Nanobody variants against a Salinibacter DUF4279 domain-containing protein

The surface that the nanobody covered on the DUF4279 domain-containing protein of Salinibacter was built mostly from strands, with some loop residues. It mixed exposed aliphatic and aromatic side chains with charged ones of both signs. All structures and binding changes described here were predicted by computation, and none was observed experimentally.

Target sequence: MPDDASNEPVRFGFSATLRVLCAADRHDEIETVTGLTPTHQHEHGDPGLLGRPWPKDLWVLESPLPRGAPLDKHLGGLWERVQPHQAFFRELAAEDGIDVDLFCGYRSDCAECGFEVQPEALEIVQALPIPLEVSVVFE

Starting nanobody sequence: QVQLVESGGGMVQPGGSLRLSCAASGFTVRGSFMSWVRRAPGKGPEWVSLITSYSDTTIYADSVKGRFTISRDNAKNTLYLQMNSLKPEDTALYYCAREFFFGGELFDYWGQGTQVTVSS

The two are predicted to dock like this:
């Protein structure tokens, strides 16, 4: 909506999130196989934005770093947790009906700001392989 | 710079059809959850339809199910809403919106909207 505005000061921040969207009931399998506890999850049919139902199960592992940490640290931290299980996530990413991606958020109050990602931080996207999504919001 | 531009609205009689378009720039529609949201005069926003990232799973509000179809053309980076069997209750300003995840879900970008008016 055009008049949605935040009253809190937003300097800038990064997030990085591994997302797995599955047809149904696969998120318990992820935790059982990997031991990774999701940062966020929901089942298909759960209410979301404006009450719309979720179309698929969602399993999310978000970088625990503060928003002010550089993006490459968020990515590296996720890779450290995911790397022991990369074969499993690679199998999921290849399966029809399952979407796996790496979603990165960048919010900034500076129109000429940018960010840098070192090659090592991209290992997670190369190894699985999965798309890297970057969403940039300037406020 | 993220931009969403809706088009294709207009005036149509009940039972008619319209196709809305939403041209996106600054991000890929393929990699995003995209929704159509509408606002009737004097009312709050109502979610209409969603298409998921990549796999094209679609869902609809009960009020439009069976009549509306959401789709996208990844090559043109464009979202569509095909509206059939239109009713006066469908009269509203229609927005396309991108869902964003940054510490929680929100709609982070909206178009300016395209007006759909269904009247005899």

Residues were numbered sequentially along each chain, without an antibody numbering scheme. At the outset, the binder's CDR3 laid Phe100 and Phe101 against target Phe103, and its Glu99 formed a salt bridge with target Arg52. In CDR1, Phe33 rested on target Leu21, while Ser55 in CDR2 hydrogen-bonded to target Lys56 and Asp99. The framework also took part, notably around target Leu50. Each round mutated the best design so far, the incumbent, and was judged against it.

Given Y54F/F102Y in round 1, the model expected greatly diminished binding. Binder Tyr54 had only grazed target Asp99 and Glu133, whereas Phe102 had lain against a patch including target Ser15, Arg67 and Arg107. The mutations merely removed a hydroxyl from one ring and added one to the other, yet the variant could not be placed reliably, and neither could be blamed alone.

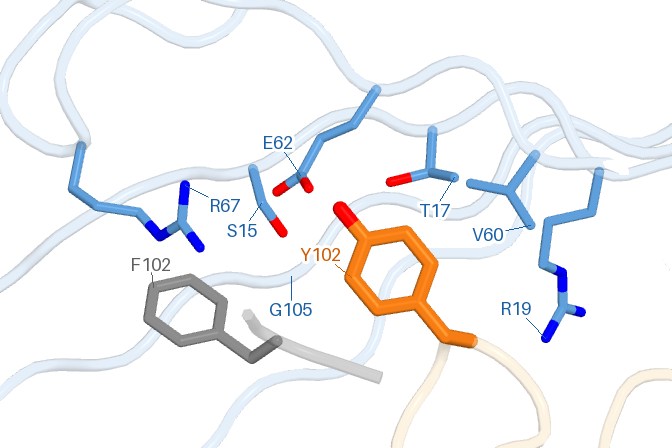
F102Y, with the variant laid onto the earlier pose, showing the old side chain in gray, the new in orange, and target residues including Ser15, Glu62 and Arg67 in blue. Each close-up shows one of several predicted models, with close polar atoms joined by dashes; the text follows the consensus of the predictions, so the two can differ.

It was through L50M/R98D that the binder was modified in round 2, and its predicted affinity held about steady. Met50 in CDR2 kept the leucine's contacts with target Arg52 and Pro55 and also reached Trp54. Binder Arg98 had only brushed target Ser135 to Val137, and aspartate found no lasting partner. The pose shifted, with gains and losses elsewhere that may have cancelled, and the starting design was retained.

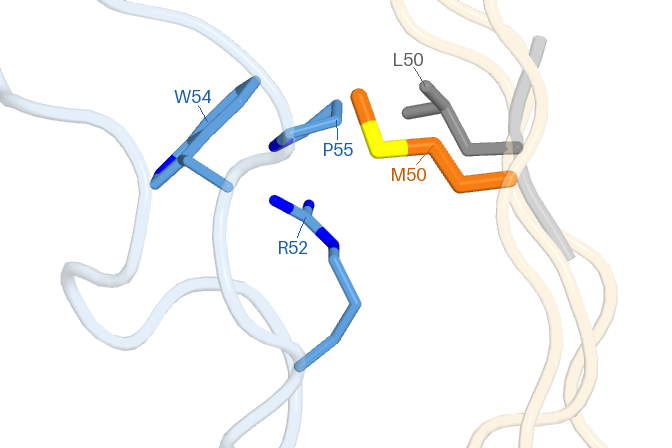
L50M beside target Arg52, Trp54 and Pro55.

In round 3, there was reason to expect that E99Q/D108V made binding much weaker. Neutral glutamine could not preserve the salt bridge from binder Glu99 to target Arg52, while binder Asp108 had made only marginal contact with target Val137. Loss of the charge pair was a plausible cause, but the mutations were not separated and no dependable pose emerged.

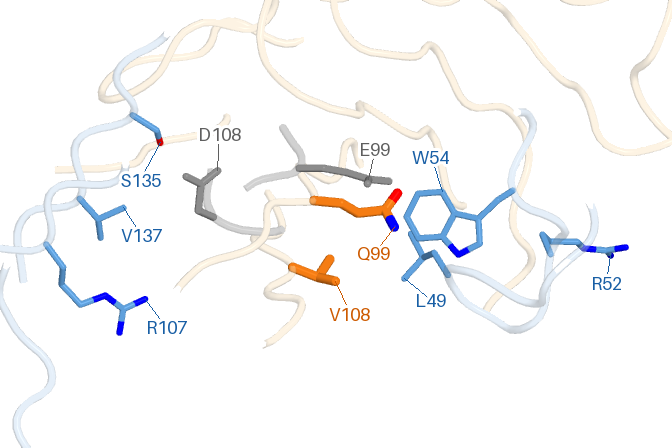
E99Q/D108V with target residues including Leu49, Arg52 and Val137.

With F33R/Y109F in round 4, the model anticipated sharply diminished binding. Binder Phe33 had rested on target Leu21, and binder Tyr109 on target Val137. A charged arginine would be a poor partner for leucine, although the uncertain placement of the variant and the accompanying mutation left this an inference.

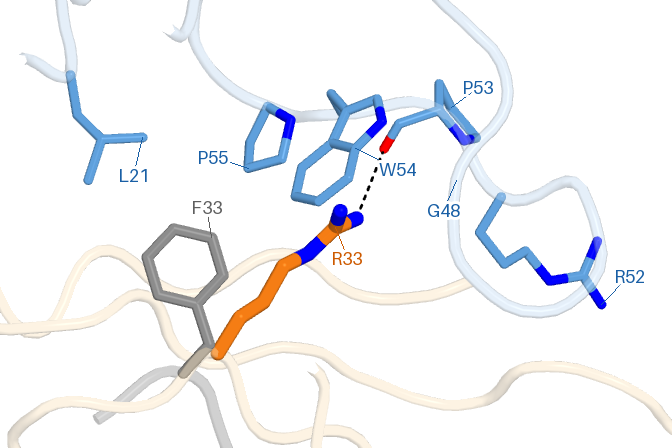
F33R near target Leu21, Arg52 and Trp54.

Round 5 modified the binder through E105M, and its computed affinity fell. Glu105 in CDR3 had lain against target Trp54. Methionine might seem a natural neighbor for an indole ring, but the variant had no trustworthy pose, and the contacts did not explain the preference for glutamate.

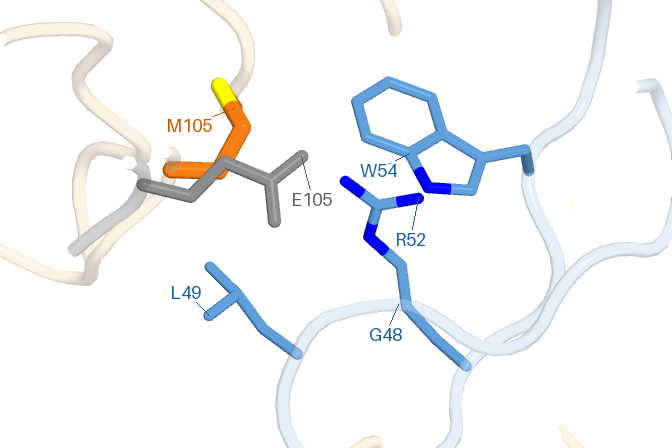
E105M near target Leu49, Arg52 and Trp54.

There was reason to expect weaker binding from F33V/G103N in round 6. Valine shortened the binder side chain that had reached target Leu21, and asparagine replaced a CDR3 glycine at the edge of target Glu62 and Arg67. Either lost packing or reduced loop freedom could have been responsible, and the modelled complex was too uncertain to distinguish them.

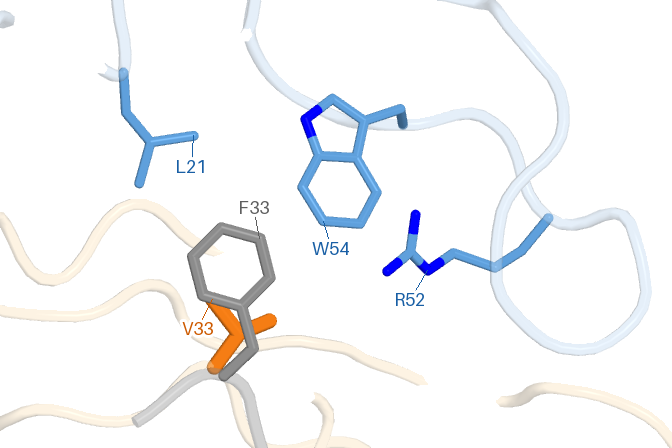
F33V with target Leu21, Arg52 and Trp54.

Given F101Y in round 7, the model expected essentially unaltered binding. The binder's ring stayed against target Phe103 but no longer met Thr17, and some contacts elsewhere lapsed. The added hydroxyl appeared to be tolerated without benefit, so the starting design remained the incumbent.

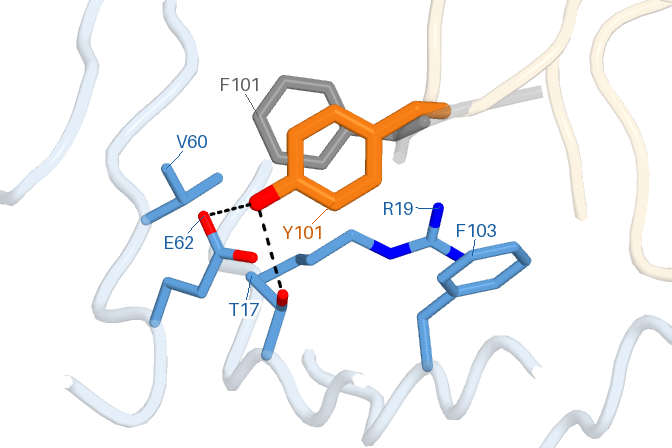
F101Y among target residues including Thr17, Arg19 and Phe103.

In round 8, the binder was modified through S53L, and its predicted affinity rose. The small CDR2 serine had scarcely reached target Arg19 and Asp99, whereas leucine settled against target Arg19 and Leu21. An arginine has a hydrocarbon stem beneath its charged tip, so these residues probably offered a useful nonpolar surface. Hydrogen bonds also appeared from binder Thr28 to target Glu133 and from the backbone of binder Gly31 to target Arg19. This variant became the incumbent.

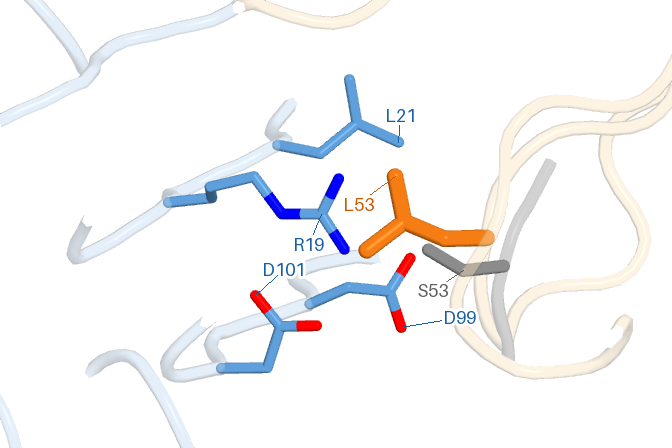
S53L with target Arg19, Leu21, Asp99 and Asp101.

Round 9 gave reason to expect that G26W/I59Y made binding weaker. Despite its size, Trp26 in CDR1 only skimmed target Val136. Tyr59 in CDR2 kept the isoleucine's contact with target Pro55 but lost Pro53, and a hydrogen bond from binder Arg98 to target Ser135 disappeared. Neither large ring seemed to find a fitting surface, and both were set aside.

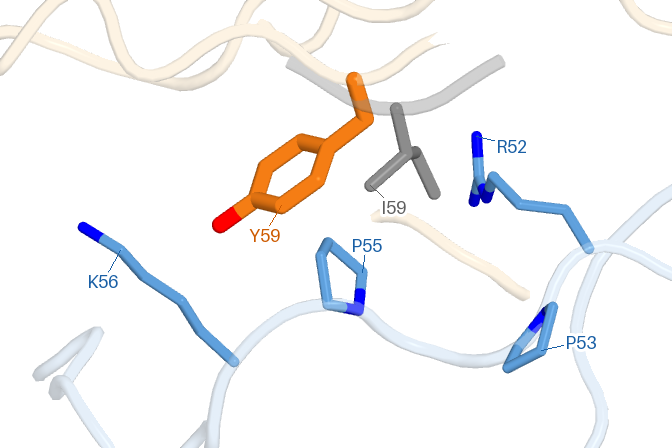
I59Y beside target Arg52, Pro53, Pro55 and Lys56.

Given G31W/F100W in round 10, predicted binding was greatly diminished. Binder Gly31 had bonded through its backbone to target Arg19, while Phe100 had no persistent contact in this incumbent. A bulky replacement for glycine could have disrupted that close approach, but no reliable pose was available to confirm it.

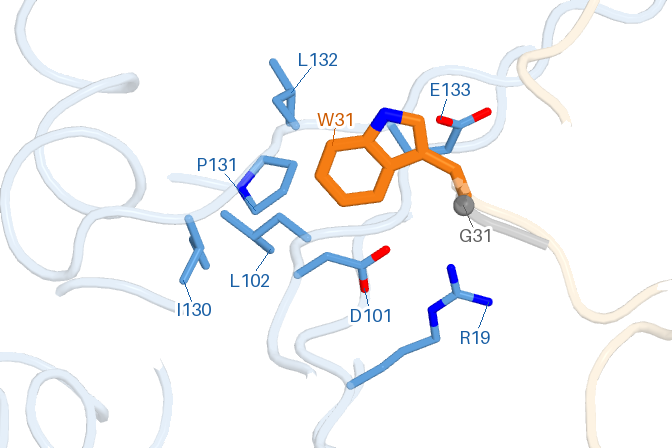
G31W, with the variant laid onto the earlier pose, near target Arg19, Asp101, Pro131 and Glu133.

It was through F102E/F107I that the binder changed in round 11, and its predicted affinity rose greatly. In the incumbent, binder Phe102 had lain against target His40 and Val60. The pose now shifted, and Glu102 formed salt bridges with target Arg67 and Arg107 and a hydrogen bond to Ser15. Binder Ile107 gave up the phenylalanine's contacts with target Leu49 and Leu50, while binder Gln3 gained a hydrogen bond to the backbone of target Val136. Placing a carboxylate by the arginines was the most evident explanation, though neither mutation was tested alone. Both were carried forward.

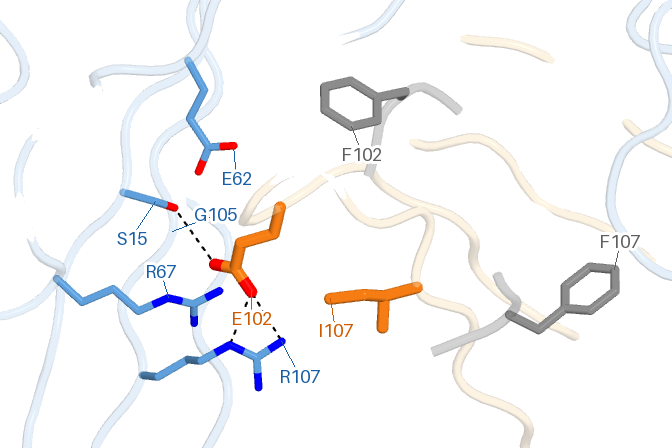
F102E/F107I, with the old binder laid onto the new pose, near target Ser15, Arg67 and Arg107.

There was reason to expect that F101Q/Y109L, in round 12, made binding far weaker. Binder Gln101 still met target His40 and Leu58, as phenylalanine had, but offered less nonpolar surface. Binder Leu109 lost both the tyrosine's hydrogen bond to target Arg107 and its contact with Val137, and the binder's N-terminus lost its hold on target Val136 and Phe138. The visible losses pointed toward position 109 without clearing position 101.

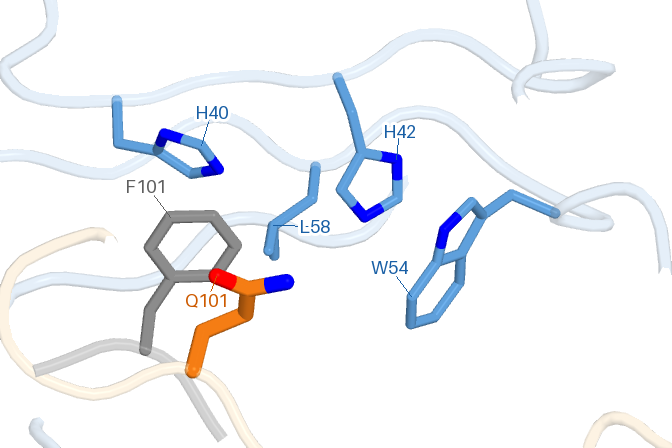
F101Q among target His40, His42, Trp54 and Leu58.

With F33I in round 13, the model expected diminished binding. Binder Phe33 had by now spanned target Leu21 and Trp54, and isoleucine retained only Trp54. Because this mutation stood alone, it suggested that hydrophobicity was insufficient without the ring's reach, consistent with the earlier valine and arginine variants.

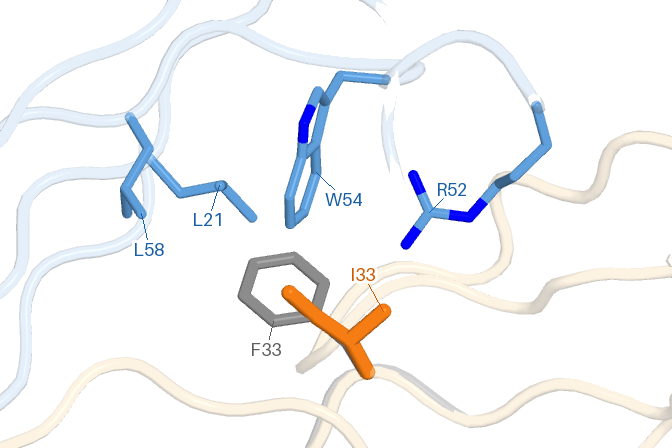
F33I with target Leu21, Arg52, Trp54 and Leu58.

Round 14 altered the binder through T57D, and its computed affinity stayed about level. In CDR2, a hydrogen bond to target Lys56 gave way to a salt bridge with the same residue. The cost of stripping water from the charges may have offset their attraction, and the mutation was not kept.

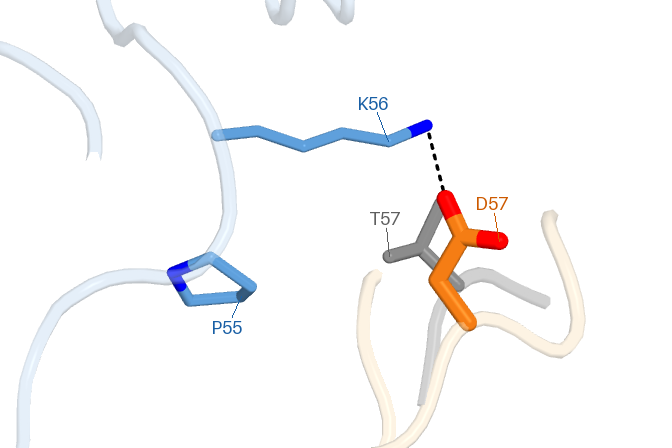
T57D beside target Pro55 and Lys56.

In round 15, there was reason to expect stronger binding from G26L/D108S. Binder Leu26 preserved the glycine's backbone-to-backbone hydrogen bond with target Val136 and added nonpolar contact with Val136 and Phe138. Binder Ser108 touched target Leu49 as aspartate had. The new packing offered a likely reason, although removal of the charge could also have contributed. The pair passed into the incumbent.

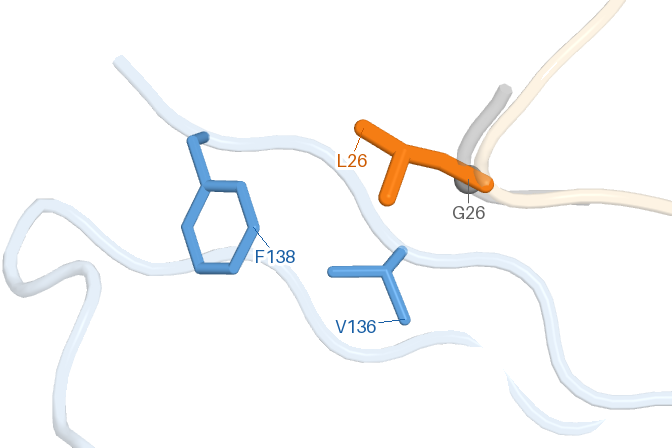
G26L beside target Val136 and Phe138.

Given E102I/S108E in round 16, the model expected severely diminished binding. Binder Ile102 lost the salt bridges to target Arg67 and Arg107 and made only glancing contact nearby, while binder Glu108 remained against target Leu49. This supported the value of an acid at position 102, with the caveat that a negative charge had simultaneously returned to position 108.

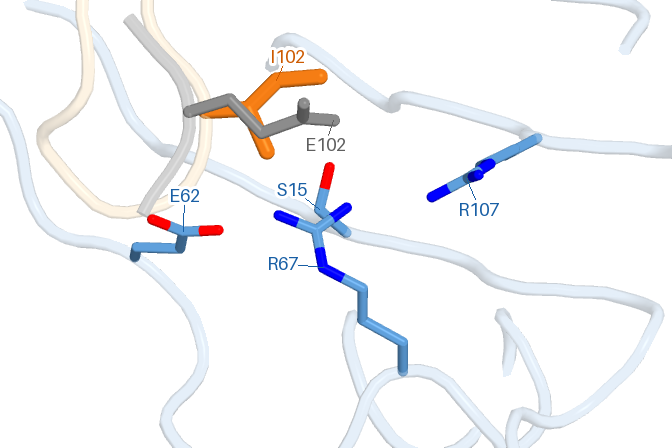
E102I with target Ser15, Glu62, Arg67 and Arg107.

The binder was modified through S55E/F100W in round 17, and its predicted affinity held roughly steady. Binder Glu55 lost the serine's hydrogen bonds to target Lys56 and Asp99 and brought a like charge close to the latter. Binder Trp100 rested on target Phe103, as phenylalanine did in this incumbent. The larger ring may have compensated, or both effects may have been small. Neither mutation was retained, but tolerance of Trp100 here made G31W the likelier source of the loss in round 10.

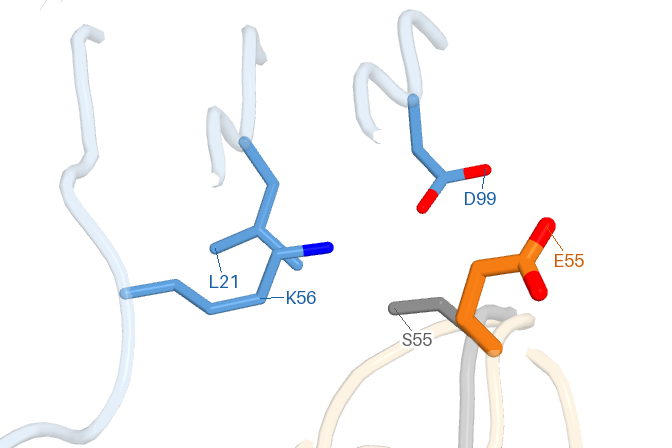
S55E near target Leu21, Lys56 and Asp99.

The best design overall was the incumbent from round 15, which carried G26L/S53L/F102E/F107I/D108S. It had a confidently modelled interface and was predicted to bind far better than the starting nanobody.

Final nanobody sequence: QVQLVESGGGMVQPGGSLRLSCAASLFTVRGSFMSWVRRAPGKGPEWVSLITLYSDTTIYADSVKGRFTISRDNAKNTLYLQMNSLKPEDTALYYCAREFFEGGELISYWGQGTQVTVSS

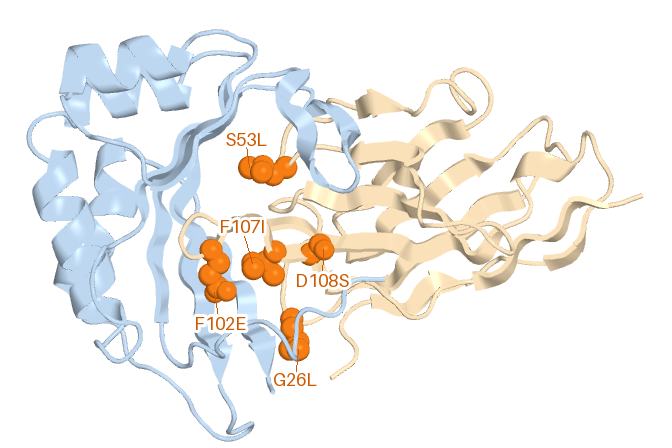
The whole final complex, with the target in pale blue, the binder in pale orange, and side chains that differ from the start as orange spheres.

Taken together, the predictions favored a binder that answered the target's arginines with acids and covered its exposed nonpolar surfaces. In CDR3, this meant Glu102 facing target Arg67 and Arg107, and Glu99 facing target Arg52. Leucine suited binder position 53, against target Arg19 and Leu21, and position 26, against target Val136 and Phe138. Aromatic rings were favored at binder position 33, across target Leu21 and Trp54, at 101, by target His40 and Leu58, and at 109, where tyrosine also hydrogen-bonded to target Arg107. Of these preferences, only those for Leu53 and Phe33 were isolated by single mutations.

The predictions argued against replacing binder Phe33 with a smaller side chain or Glu105 with methionine and, less directly, against neutralizing Glu99 or Glu102 or adding bulk at Gly31. They did not reward size or charge alone, favoring instead side chains that reached a compatible patch of the target while leaving the backbone hydrogen bonds and salt bridges intact.